User: The target is chorismate mutase from an Alphaproteobacteria bacterium, and the binder is a 90-residue minibinder.

Target sequence: MKILAPYRKRIDTLDREIIDLLRKRYDIIDEVSAIKEKENIAPVLQDRVDEVRENAANYAHDLGLDSDFIRSLWAQIIAHSCETEENFIQKARK

Starting binder: SESERLRRAVEELKREARALEKAVAARGFRDLQLLVDAAMLYIAVLQLKGVIRVKYPDEGNEELSRDPEIRARFAELRRRARAVRARVNQ

This is the structural model for those sequences.
Amino acid sequence: MKILAPYRKRIDTLDREIIDLLRKRYDIIDEVSAIKEKENIAPVLQDRVDEVRENAANYAHDLGLDSDFIRSLWAQIIAHSCETEENFIQKARK
Amino acid sequence: SESERLRRAVEELKREARALEKAVAARGFRDLQLLVDAAMLYIAVLQLKGVIRVKYPDEGNEELSRDPEIRARFAELRRRARAVRARVNQ
């Protein structure tokens, strides 16, 4: 529908920017993973995981977004980040 | 050995936790708290694997199976996995 095409293009642009920021976040995870492997450092504590998740939910609330949705989204992002870190360390120790 | 069995049990729990998270995610936005609970369970299992890696880097070290903190954390995660599974099956 042509009336919505400009809005779809704006959304597509924002989606790419969001994914670009996720890539940057994973770049930091990759750097941290290398340090943890080299220095034999344990994974981040559960308290820090809780803090990161709730900070995201609280900021979402401040912006008028659904905080429960953002909380769940951040839990998934953190879980995948932890998995990426563990996979990196296991592969490096082969 | 008991330590080898514990390491296998943790790996199986990791696979179960990931499968539970995927199952909840496939349900969409029907229960956002369950999705958080499943993701946090998976994170906690990965954290336990990491603690074991750091504390018992030698896979032959039999003190792993006697470590009361590791045993308590594994038992707790087993209980959490059962609770999440029950809610997924509702």

Where is the site?

Expert: The binder lies, mainly through its second helix, along the target's helical stretch from D68 to R93, and also reaches target residues between N40 and R53. All structures and binding outcomes here are computed predictions, not measurements.

User: Would one expect A39→K/I43→K to bind less well than the starting design?

Expert: Yes, weaker binding is predicted. In the binder's second helix, A39 rests on target A75, and I43 on target V49, I78 and A79. With both lysines, no reliable pose emerges. This nonpolar patch probably resists charge, though neither replacement is tested alone.

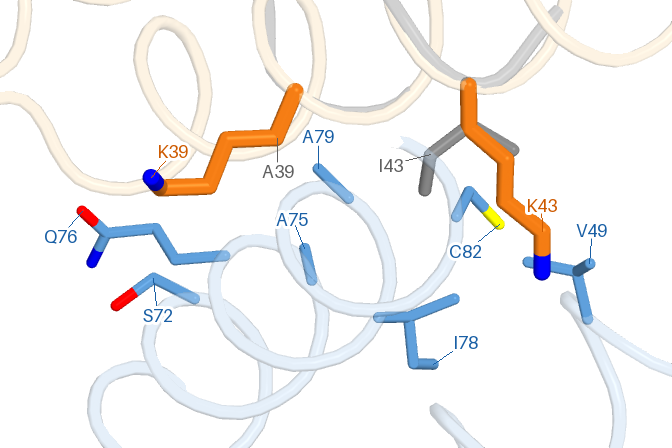
A39→K/I43→K overlaid on the earlier pose near target V49, A75, I78 and A79, with old side chains gray, new ones orange and target residues blue. These views use one predicted model apiece and draw its polar contacts as dashes; the text follows the consensus of the predictions, so the two can differ.

User: Does L32→H leave binding unchanged?

Expert: No, predicted binding goes up, and this becomes the running best. Early in the second helix, histidine keeps leucine's contacts with target D68 and F69 and adds packing and a hydrogen bond to S72. Its polar ring seems to suit this partly polar surface.

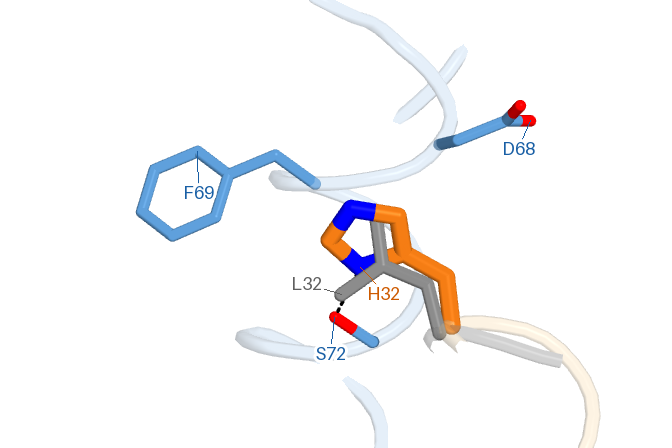
L32→H beside target D68, F69 and S72.

User: Could L35→V give the binder a tighter hold?

Expert: No, a looser hold is predicted. Both side chains reach target S72 and Q76 from the second helix, so the contacts don't explain it. Valine's lower preference for helices may contribute.

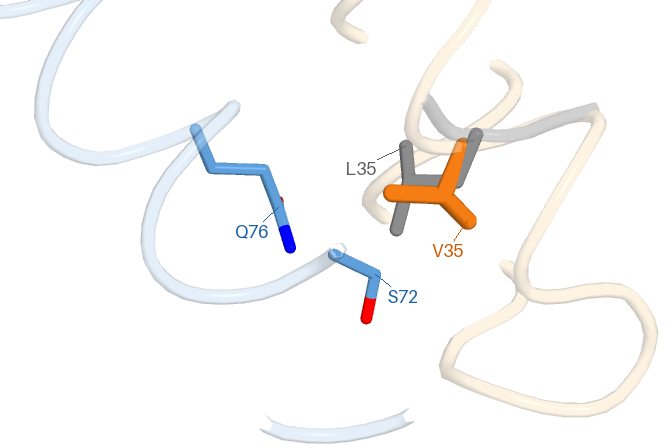
L35→V beside target S72 and Q76.

User: Does F29→E reduce the binder's affinity?

Expert: Yes, it sharply reduces predicted affinity. F29, in a binder loop, lies against target F69, whereas the glutamate variant cannot be placed with confidence. A charged group is probably a poor substitute for that aromatic contact.

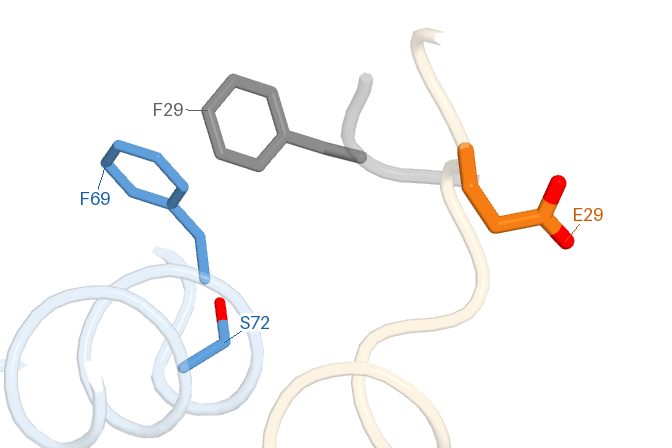
F29→E overlaid on the earlier pose near target F69 and S72.

User: Would one expect A25→N to bind less well than the running best?

Expert: No, comparable binding is expected, and A25 stays. This first-helix alanine only grazes target Q76. Asparagine hydrogen-bonds to it, but binder L35 stops packing there, possibly offsetting the gain.

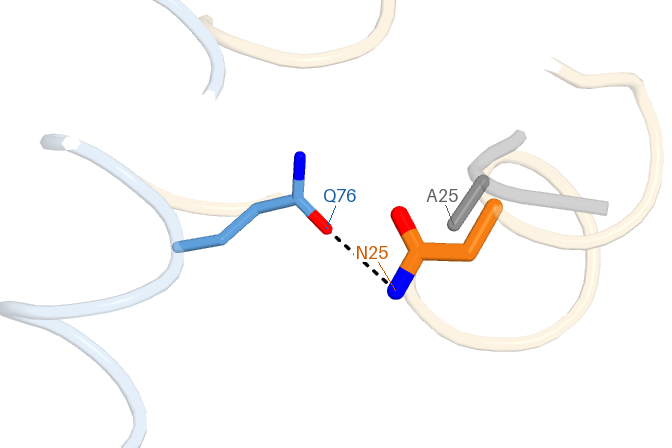
A25→N beside target Q76.

User: Does L46→R leave binding unchanged?

Expert: No, predicted binding drops steeply. The second-helix leucine sits against target C82, E83 and E86, and arginine leaves no dependable pose. Despite the nearby acids, the spot appears to need a compact nonpolar group.

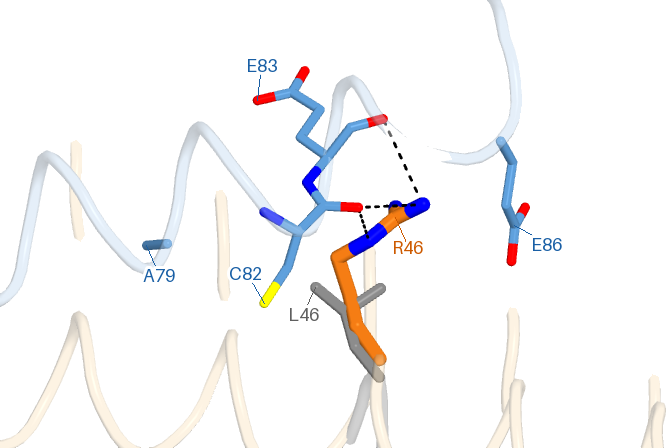
L46→R near target C82, E83 and E86.

User: Could A25→S tighten the hold?

Expert: No, the modelled hold stays similar, so alanine remains. Serine turns a marginal contact with target Q76 into a hydrogen bond. As with asparagine, that bond may be worth little more than the bonds to water it displaces.

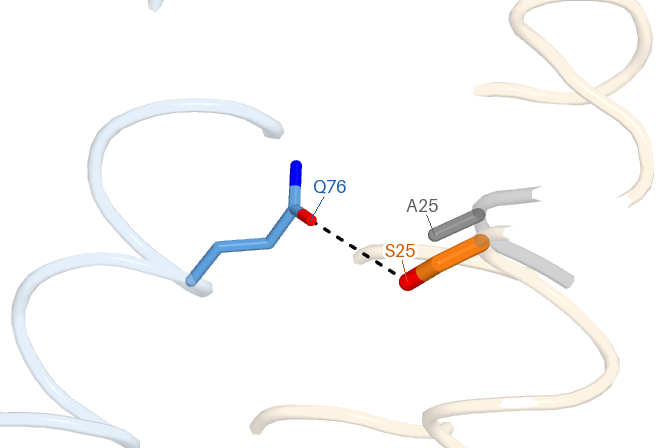
A25→S beside target Q76.

User: Does L35→G reduce affinity?

Expert: No, predicted affinity stays about level, and leucine is retained. Glycine gives up the packing on target Q76 and scarcely reaches S72, while binder H32 loses its hydrogen bond to S72. The contacts don't explain why this is tolerated when valine is not.

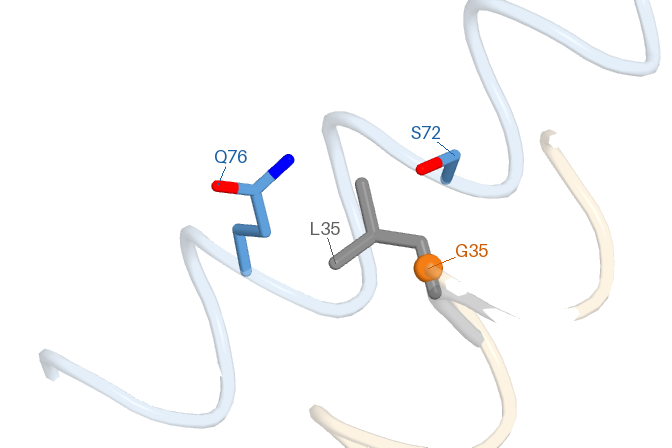
L35→G beside target S72 and Q76.

User: Would E21→N/R27→Q be expected to bind less well than the running best?

Expert: No, much better binding is expected, and both first-helix replacements join the running best. E21 only brushes target Q76 and A79, whereas N21 hydrogen-bonds to Q76. Binder F29 gains contacts with target S72 and L73, and the backbone of binder L35 bonds to Q76 too. Position 27 has no steady target contact either way. The neutral amide at 21 is thus the likelier cause, but this trial doesn't separate the two.

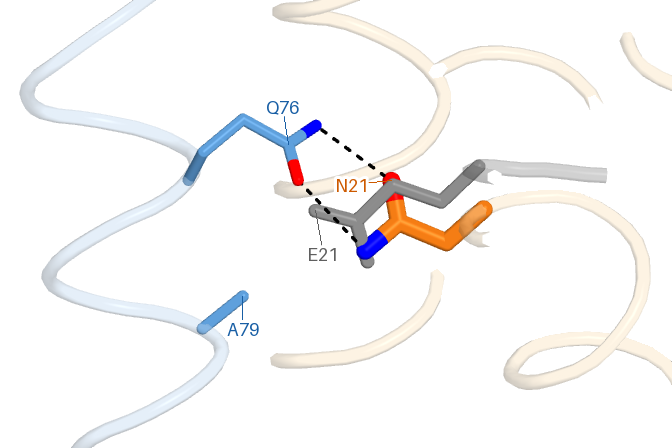
E21→N beside target Q76 and A79.

User: Does V36→E leave binding unchanged?

Expert: No, computed binding falls a long way. Like valine, glutamate meets target R71 and S72 from the second helix, and it adds a salt bridge to target R53. The binder's own R53 gains a hydrogen bond to the backbone of target I41, but binder H32 loses its packing on S72. Partly burying a charge may cost more than the new bonds repay.

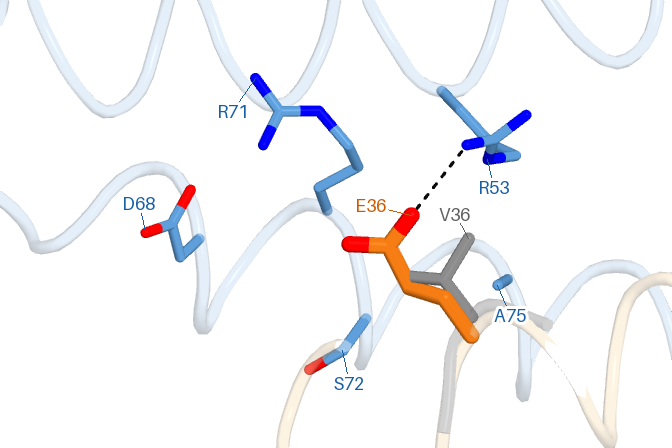
V36→E beside target R53, R71 and S72.

User: Could L35→F give a tighter hold?

Expert: No, a far looser hold is predicted. Phenylalanine keeps the contacts with target S72 and Q76, but binder F29 comes off target L73 and binder H32 off S72. The larger ring may crowd its neighbours.

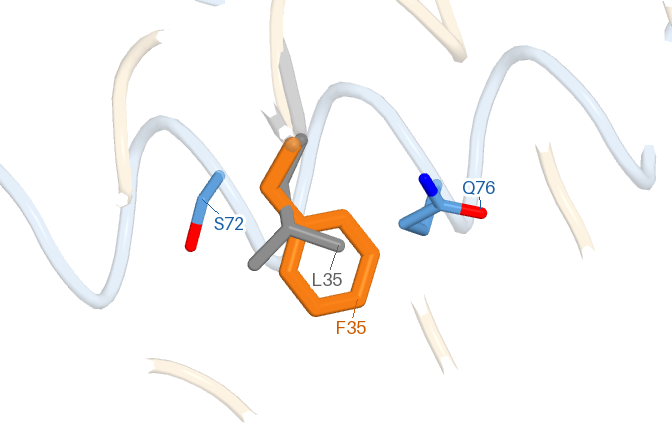
L35→F beside target S72 and Q76.

User: Does K49→F reduce affinity?

Expert: No, predicted affinity is much the same, and lysine stays. This second-helix position trades a salt bridge with target E86 for packing against it, suggesting that the charge pair is dispensable.

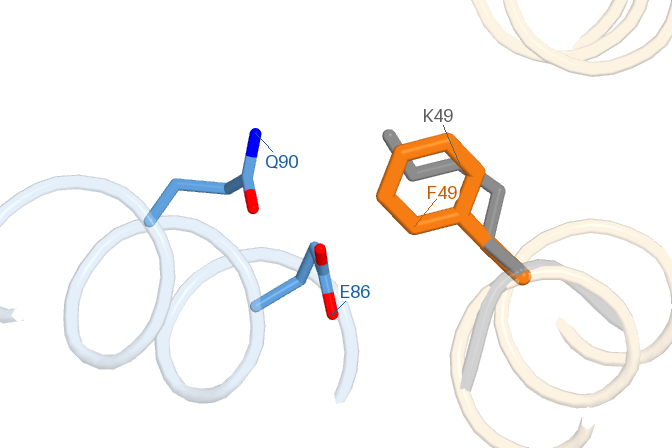
K49→F beside target E86 and Q90.

User: Would one expect Q47→I to bind less well than the running best?

Expert: No, better binding is expected, and I47 is carried forward. The second-helix glutamine hydrogen-bonds to the backbone of target V44 and touches Q46. Isoleucine instead rests on P43 in the target's loop, where a nonpolar contact with the proline ring plausibly outweighs the lost bond.

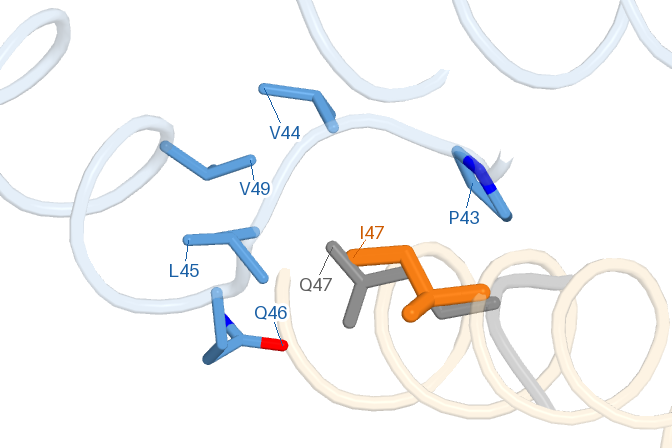
Q47→I beside target P43, V44 and Q46.

User: Does G50→I leave binding unchanged?

Expert: No, predicted binding goes down greatly. Glycine, a helical turn beyond binder I47, hardly meets target P43. Isoleucine packs against it, and binder K14 gains a salt bridge with target E86. These gains don't explain the loss, though the target's loop may have little room for bulk here.

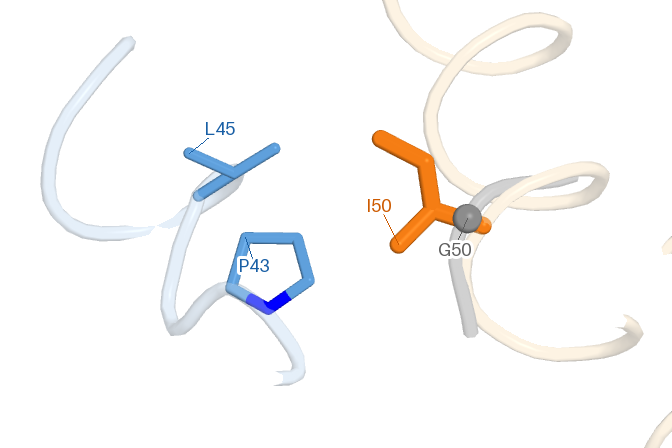
G50→I beside target P43 and L45.

User: Could Y42→F/V51→I tighten the hold?

Expert: No, the modelled hold is much looser. In the second helix, F42 still touches target E83 but lacks tyrosine's hydrogen bond to it, while either residue at 51 only skims target P43. Binder L35 and A39 lose their contacts with target Q76, although binder K14 gains a salt bridge to E86 and H32 a hydrogen bond to S72. The missing hydroxyl is a plausible cause, but it isn't isolated.

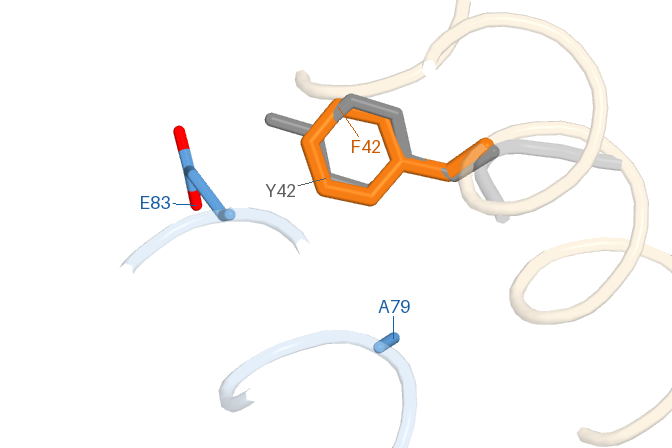
Y42→F beside target A79 and E83.

User: Does L35→T reduce affinity?

Expert: Yes, predicted affinity drops greatly. Threonine still touches target S72 and Q76, but Q76 loses its hydrogen bonds to this position's backbone and to binder N21. Binder F29 shifts from target F69 and S72 to Q76, while H32 regains its bond to S72. Threonine, like valine, branches next to the backbone, which may unsettle this part of the helix.

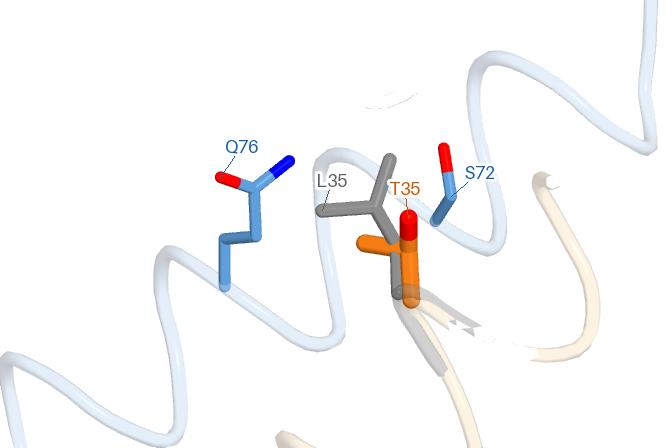
L35→T beside target S72 and Q76.

User: Would A39→E/K49→V be expected to bind less well than the running best?

Expert: Yes, far weaker binding is predicted. In the running best, A39 fits against target A75 and Q76, and K49 pairs with target E86. The variant has no trustworthy pose. Since position 49 tolerates phenylalanine, suspicion falls on the larger, charged residue at 39, though valine could contribute.

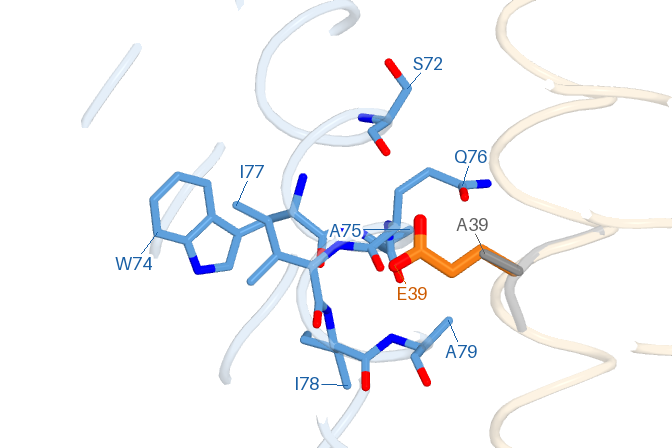
A39→E overlaid on the earlier pose near target A75 and Q76.

User: Which design is best overall?

Expert: The one carrying E21→N/R27→Q/L32→H/Q47→I, which is predicted to bind far better than the start, with a confidently modelled interface.

Its sequence: SESERLRRAVEELKREARALNKAVAAQGFRDHQLLVDAAMLYIAVLILKGVIRVKYPDEGNEELSRDPEIRARFAELRRRARAVRARVNQ

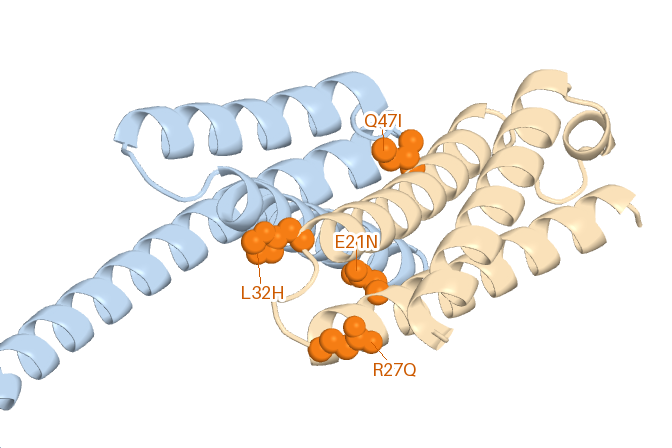
The final complex, with the target pale blue, the binder pale orange and the side chains that differ from the start as orange spheres.

User: What does this target want from a binder?

Expert: The predictions favor a nonpolar face on the second helix: binder V36, A39, M40, I43 and L46 against the target surface around V49, S72, A75, I78, A79 and C82, extended by binder I47 onto target P43. At one end, they favor aromatic F29 and the polar ring of H32 against target F69 and S72. Along the edge, the preferred design has N21, introduced together with Q27, bonding to target Q76, and R18 and Y42 bonding to target E83.

They disfavor charge at binder positions 29, 36 and 46, and probably at 39 and 43, as well as bulk at 50. Position 35 accepts leucine or glycine but fares worse with valine, threonine or phenylalanine, while 25 and 49 tolerate the replacements tried. An added hydrogen bond or salt bridge does not by itself improve predicted binding, especially when neighbouring packing is lost.